Ribosome-binding factor A is a small bacterial protein that helps the small ribosomal subunit mature, and the patch of it considered here sets a binder a mixed problem. Along its helices, the greasy or aromatic residues Y13, I20, L21 and F29 sit among charged ones, E10, R14, E15 and R79, with small G17, S18 and T22 between them. Next to these lies a loop, K30, D31 and L32, which runs into a strand, T33 to T35. A binder therefore has to cover oily surface while giving charged and polar groups suitable partners. The binder was a nanobody, a single antibody domain that reaches its target mainly through three variable loops, CDR1, CDR2 and CDR3. Everything said here about structure and binding comes from computation, not measurement, and may be mistaken.

Residues are numbered sequentially along each chain, not by an antibody scheme.

Target sequence: MNQRNHRLSELIYREIGSIILTEMRDPRFKDLTITGVKLNDDLSYAKVYFTIPDHTKIKETAKALNHAQGFFRSKIGERIDIKYIPQIKFYFDESQQNADKIEQIFREIHSEKLNS

Starting nanobody sequence: EVQLQASGGGFVQPGGSLRLSCAASGYTSRIIAIGWFRQAPGKEREFVSAIVLSVGDTTYYADSVKGRFTISRDNSKNTVYLQMNSLRAEDTATYYCAPTNRVGNIRKVSAYAYWGQGTQVTVSS

In the starting model, CDR1 lay over the target's first helix: R30 paired with E10 and rested on Y13, while I32 covered Y13 and G17. CDR2 placed V52 over S18, L21 and T22, and L53 against R14. In CDR3, V103 filled a greasy spot formed by G17, I20 and L32 and also bonded to L32 backbone to backbone. Nearby, R102 formed a salt bridge with the target's D31, N105 bonded to K30 and D31, and I106 covered L21.

The first candidate combined three substitutions, S29→R in CDR1 with N101→W and G104→Y in CDR3. S29 had only grazed E10, Y13 and R14, N101 had rested on T33, and G104 had passed close to F29, K30 and L32 without much contact. Predicted affinity was much lower, so the parent sequence stayed as it was. The model gave no dependable placement for the new side chains, so their contacts cannot be read. All three additions were large, and the extra bulk may have been hard to fit, though nothing here separates one substitution from another.

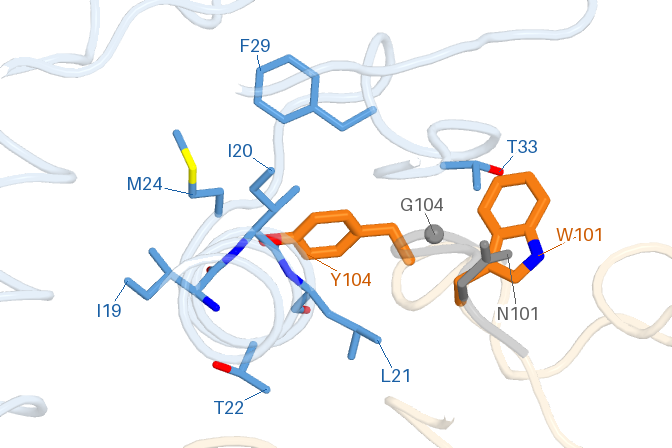
The substitutions N101→W and G104→Y, laid onto the earlier design's pose, with old side chains in gray, new ones in orange and target residues including L21, F29 and T33 in blue. Throughout, dashed lines are the polar contacts of just the one model drawn; the description keeps to bonds found in a majority of the models.

The next candidate changed one CDR2 residue, T58→Q. T58 was a small side chain resting on the target's T22. Predicted affinity was lower, and the parent sequence was kept. Q58 still lay against T22, but the side-chain bond from N105 to the backbone of K30, over in CDR3, was gone. The longer polar side chain found no new partner, which probably left its extra size unrewarded.

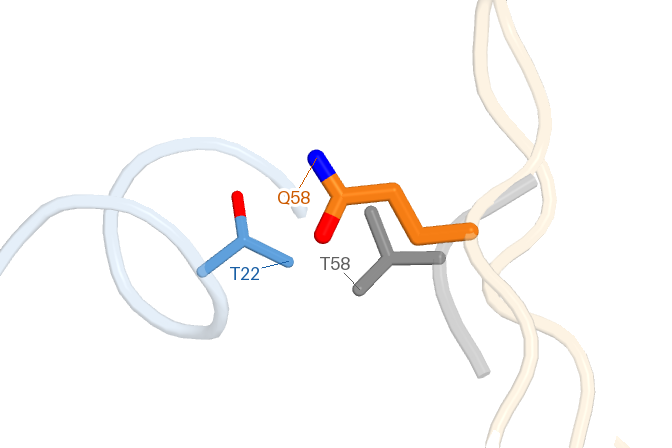
The substitution T58→Q beside the target's T22.

In CDR1, I31→L came next. It exchanged one greasy side chain for another of the same size but different shape, at a position that made only light contact with R14. Predicted affinity came out lower, and isoleucine was retained. The new residue had no reliably modelled position, and the slight contact made by the old one does not explain the result.

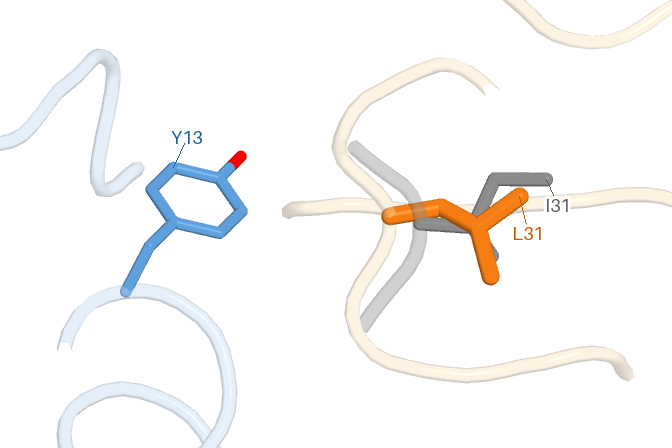
The substitution I31→L, drawn with the target's Y13.

Attention then moved to the tip of CDR2, with S54→G. The serine's hydroxyl side chain had been hydrogen-bonded to S18 on the target, and glycine has no side chain with which to replace that bond. Predicted affinity was nevertheless higher, and G54 entered the parent sequence. The glycine made only slight contact with R14 and E15, while its neighbor V55 now rested against R79. Glycine's small size may have let the loop settle more favorably, but the contacts only hint at this.

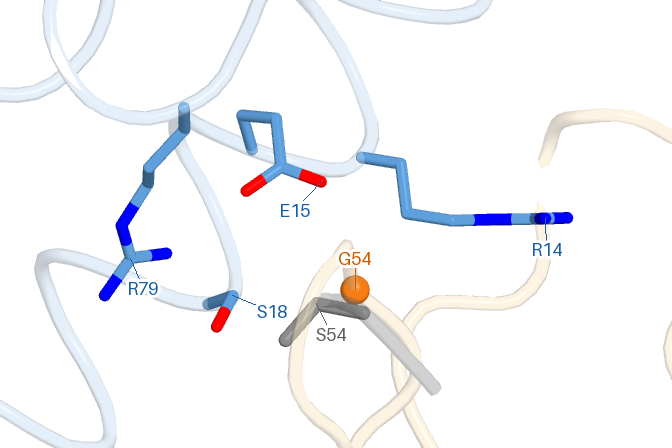
The substitution S54→G, with the target's R14, E15, S18 and R79.

With G54 in place, the following candidate shortened the residue before it, L53→V. L53 had lain along R14, covering part of that long side chain. Predicted affinity was lower, so leucine stayed. V53 only skimmed R14 and S18, and two other contacts disappeared: the backbone hydrogen bond from I31 to R14 and the contact between V55 and R79. Valine is smaller than leucine, and it probably covered R14 less well.

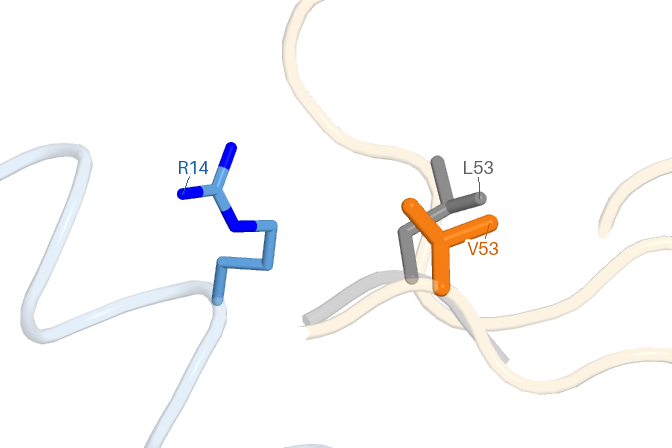
The substitution L53→V beside the target's R14.

Three substitutions then came together: R30→T and I31→V in CDR1, and V103→I in CDR3. R30 had been resting on Y13, I31 had held R14 through a backbone hydrogen bond, and V103 had filled the spot between G17, I20 and L32 while bonding to the backbone of L32. Predicted affinity fell a long way, and none of the three was carried forward. The new residues could not be placed with confidence. Losing the long, charged arginine is a plausible contributor, since threonine can cover far less of Y13, but the candidate does not isolate it.

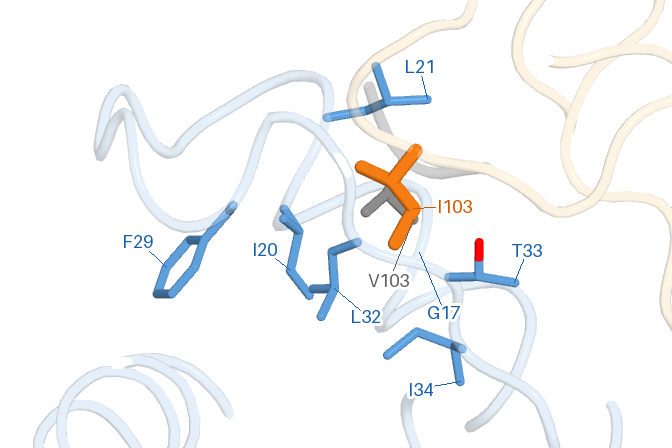
The substitution V103→I, with target residues including G17, I20, L21 and L32.

Another triple followed: I31→Q in CDR1, with V103→M and N105→H in CDR3. The first two positions had the contacts just described, and N105 used its side chain to bond both to the backbone of K30 and to D31. Predicted affinity was lower, and the parent sequence did not change. Q31 kept the backbone bond to R14, which does not depend on the side chain. M103 kept its backbone bond to L32 and its old neighbors, and reached L21 as well. H105, however, had no lasting contact with the target, and both Y60 and I106 came away from L21. The loss of N105's polar bonds may have outweighed what methionine added, although the three effects cannot be separated.

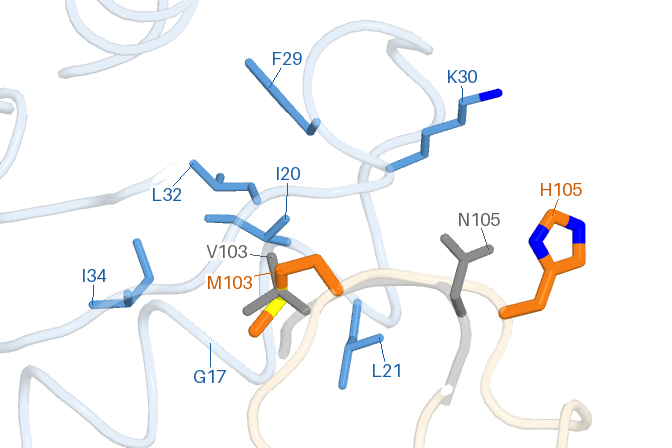
The substitutions V103→M and N105→H, with target residues including I20, L21, K30 and L32.

A simpler test was I106→A, a single substitution in CDR3. I106 had covered the target's L21 with a branched, greasy side chain. Predicted affinity was much lower, and isoleucine was kept. The altered residue had no trustworthy position in the model. Alanine is still nonpolar but much smaller, so the likeliest reason is that too little remained to cover L21.

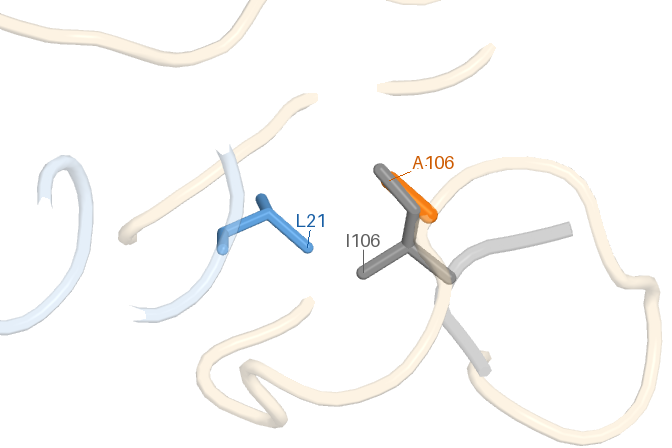
The substitution I106→A beside the target's L21.

The next candidate made three residues more polar: T28→Q in CDR1, V52→R in CDR2 and V103→S in CDR3. T28 was only lightly in contact with R14, whereas V52 lay over S18, L21 and T22, and V103 occupied its usual greasy spot. Predicted affinity dropped sharply, and all three were left behind. No dependable contacts could be read for the replacements. Putting a charge at 52 and a small polar group at 103, both facing largely nonpolar surface, is a reasonable suspect, but the blame cannot be divided.

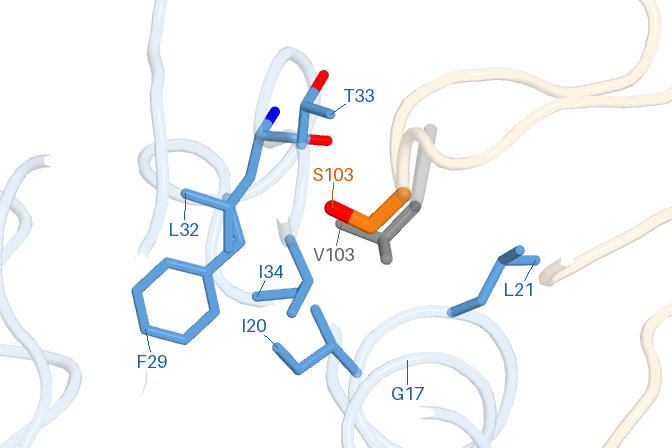
The substitution V103→S, laid onto the earlier design's pose, with target residues including G17, I20, L21 and L32.

CDR2 was revisited with V55→S. The valine had bonded to E15 through its backbone and had rested its side chain on R79. Predicted affinity was higher, and S55 joined G54 in the parent sequence. Serine kept both of those contacts and added a side-chain hydrogen bond to E15. A small hydroxyl group probably suits this charged neighborhood better than a purely greasy side chain.

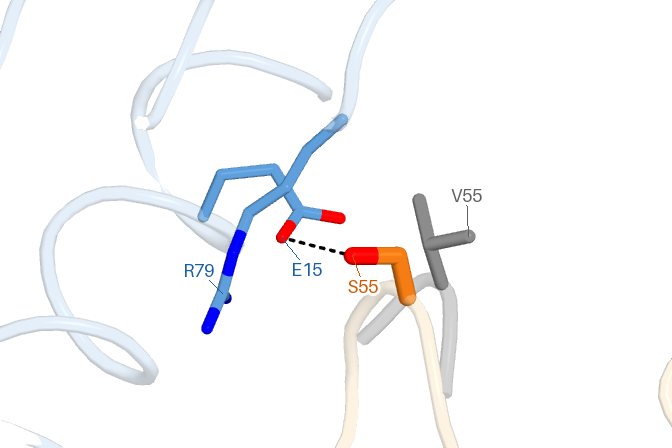
The substitution V55→S, with the target's E15 and R79.

From this updated parent came V52→I in CDR2 together with N101→H and V103→L in CDR3. V52 and V103 had the greasy contacts already described, and N101 rested on T33. Predicted affinity was lower, and the parent sequence was retained. I52 covered the same three residues as valine had. H101 bonded to T33 through its backbone, and L103 kept its backbone bond to L32 and gained L21 but gave up G17. Elsewhere some contacts appeared, including one from S29 to E10, while T58 left T22 and N105 lost its hold on K30. Gains and losses were mixed, and the contacts do not single out a cause.

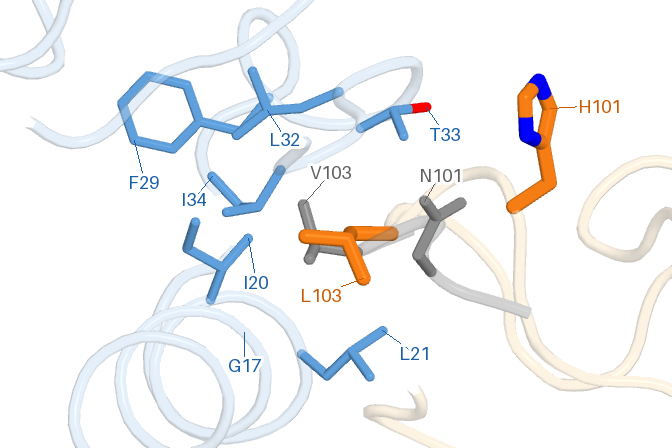
The substitutions N101→H and V103→L, with target residues including I20, L21, L32 and T33.

CDR3 was then changed at three consecutive positions: V103→L, G104→Q and N105→R. Glycine 104 was passing close to L21, F29, K30 and L32, and N105 was bonded to K30 and D31. Predicted affinity was much lower, and nothing was carried forward. The model offered no reliable view of the new contacts. R105 would have brought a positive charge toward the positively charged K30, which may have been unfavorable, though the other two substitutions could be just as responsible.

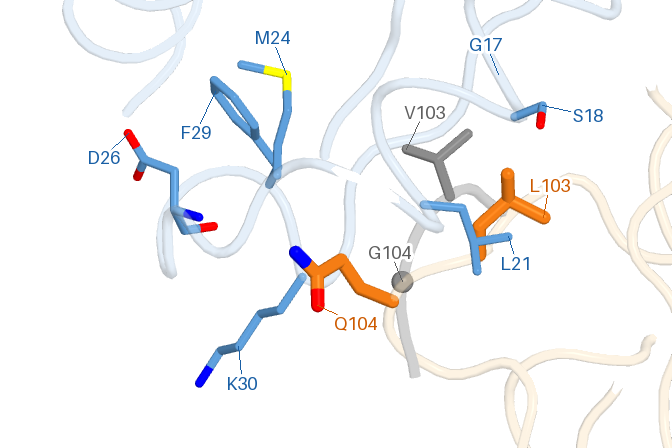
The substitutions V103→L and G104→Q, laid onto the earlier design's pose, with target residues including L21, F29 and K30.

The middle position was next changed alone, as G104→L. This put a sizeable greasy side chain where glycine had only skirted L21, F29, K30 and L32. Predicted affinity was again much lower, and glycine remained. L104 had no confidently modelled position, so the contacts do not show what went wrong. Added bulk with the rest of the loop unchanged is one possibility.

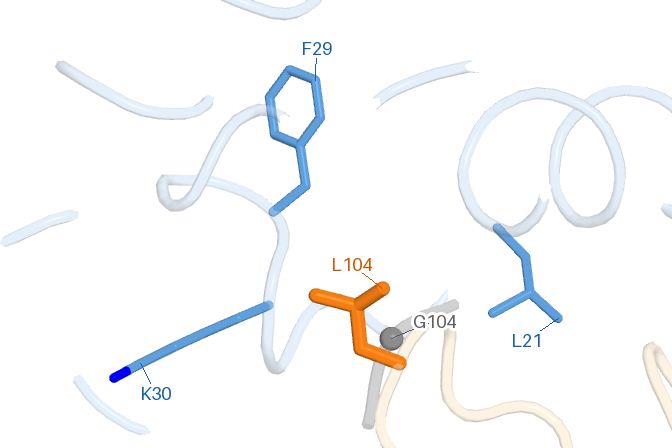
The substitution G104→L, with the target's L21, F29 and K30.

Three more CDR3 residues changed together in N101→Q, R102→S and I106→Q. N101 rested on T33, R102 formed the salt bridge with D31, and I106 covered L21. Predicted affinity was far lower, and the parent sequence stood. None of the new side chains could be placed with any assurance. Serine cannot replace arginine's charge opposite D31, and glutamine is a more polar cover for L21; either may have mattered, but the candidate leaves them entangled.

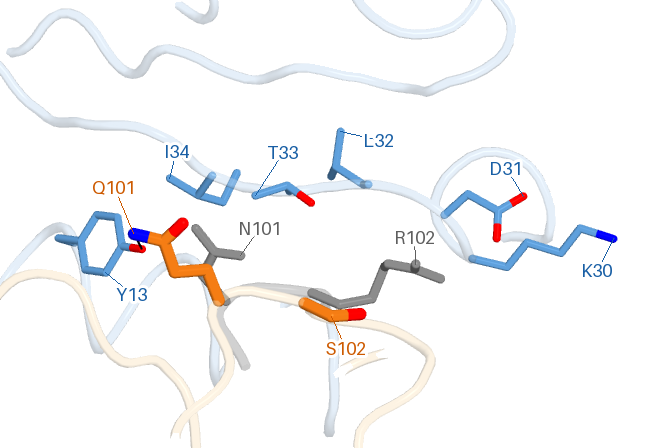
The substitutions N101→Q and R102→S, with target residues including D31, L32 and T33.

A candidate spread over all three loops came next: I31→R in CDR1, L53→I in CDR2 and N105→D in CDR3. I31 was holding R14 through its backbone, L53 was lying against R14, and N105 was bonded to K30 and D31. Predicted affinity was much lower, and the parent sequence was unchanged. All three new residues made only weak contact: R31 with Y13 and R14, I53 with R14 and S18, and D105 with K30. Unfavorable charge is a likely theme, since R31 sat near R14 and D105 replaced a residue that had bonded to D31, but no share can be assigned.

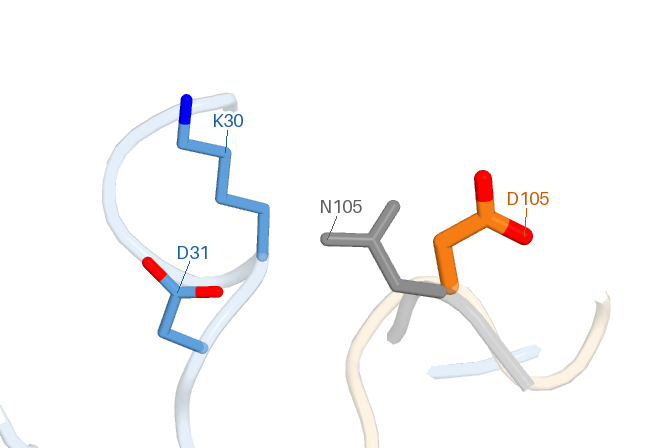
The substitution N105→D, with the target's K30 and D31.

Position 55 was then tested again, as S55→P. The serine had been bonded to E15 through both backbone and side chain while resting on R79. Predicted affinity was much lower, and serine was kept. P55 still lay against E15, but both hydrogen bonds and the contact with R79 were gone, and N105 no longer rested on K30. Proline has no polar side chain to offer E15, which probably accounts for part of the drop.

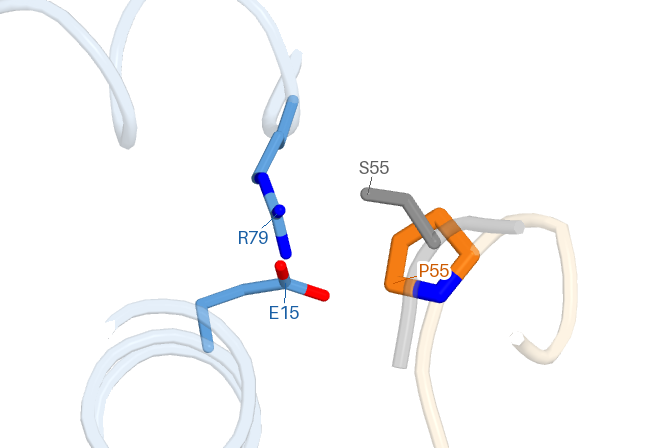
The substitution S55→P, with the target's E15 and R79.

The next candidate combined Y27→N in CDR1 with V103→M and G104→L in CDR3. Y27 had a hydrogen bond to E10, V103 filled the spot by G17, I20 and L32, and G104 still had only light contacts. Predicted affinity was higher, and all three substitutions were adopted. N27 had no steady contact with the target, so the bond to E10 was given up. M103 kept its former neighbors, reached L21, and bonded backbone to backbone with D31 as well as L32. L104 now lay against K30 and D31. Some older contacts went: R102 no longer rested on D31, and N105 lost its hold on K30. The longer, greasy methionine probably covered more of the surface, but the gain belongs to the combination, and the contribution of N27 is unclear.

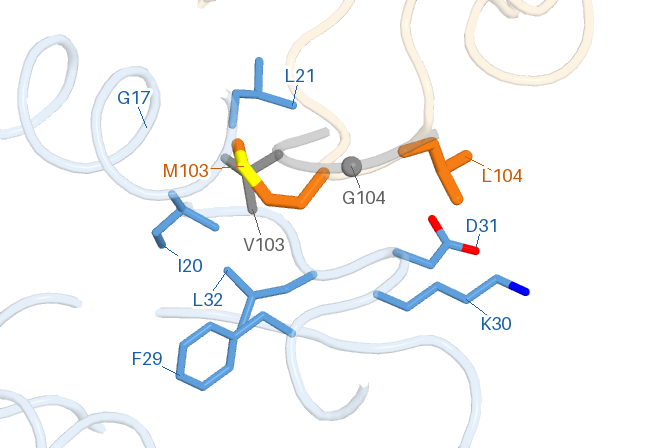
The substitutions V103→M and G104→L, with target residues including I20, L21, K30, D31 and L32.

That candidate was the overall best. It carried S54→G, V55→S, Y27→N, V103→M and G104→L relative to the start, and its predicted affinity was much higher than that of the starting nanobody.

Final nanobody sequence: EVQLQASGGGFVQPGGSLRLSCAASGNTSRIIAIGWFRQAPGKEREFVSAIVLGSGDTTYYADSVKGRFTISRDNSKNTVYLQMNSLRAEDTATYYCAPTNRMLNIRKVSAYAYWGQGTQVTVSS

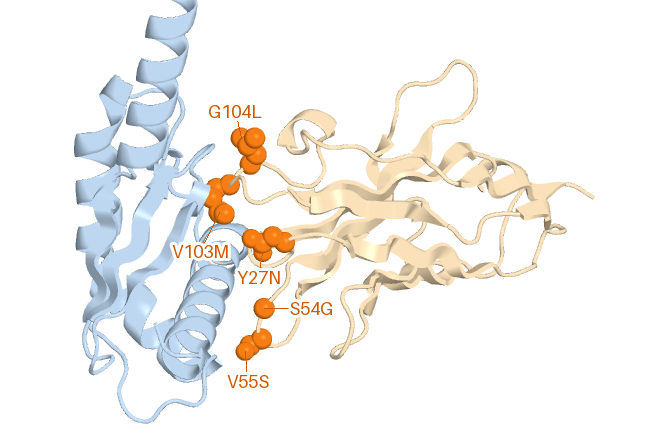
The whole final complex, with the target in pale blue, the binder in pale orange and the side chains that differ from the start as orange spheres.

Taken together, the predictions favored a binder that covers the middle of this site with greasy side chains and keeps polar groups for its charged edges. The clearest anchor was 106, where isoleucine covered L21: trimming it to alanine alone was costly, and glutamine also fared badly, though in company. At 103, valine served well and methionine reached further, onto L21, but methionine appeared in both a weaker and a stronger candidate, so its value depended on what accompanied it. Position 52 appeared to suit a nonpolar residue over S18, L21 and T22; arginine there was part of a much weaker candidate.

Around R14, the predictions favored leucine at 53 over the smaller valine, and isoleucine at 31 over leucine. Beside E15 and R79, they favored glycine at 54 and a small hydroxyl residue at 55, with proline at 55 clearly unfavorable. Threonine at 58 was preferred to glutamine.

Near K30 and D31, keeping arginine at 102 to pair with D31 looks sensible, though its replacement was never tested alone. Asparagine at 105 was not improved by histidine, arginine or aspartate, each tried only in company, yet the best design kept it without its earlier bonds to K30. Position 104 calls for the most care: leucine was harmful alone but acceptable alongside M103 and N27, so bulk there should be judged together with its neighbors. What the predictions advise against is trimming the greasy contact at 106, placing charge or polarity over the nonpolar center, and giving up the polar contacts to E15 at 55.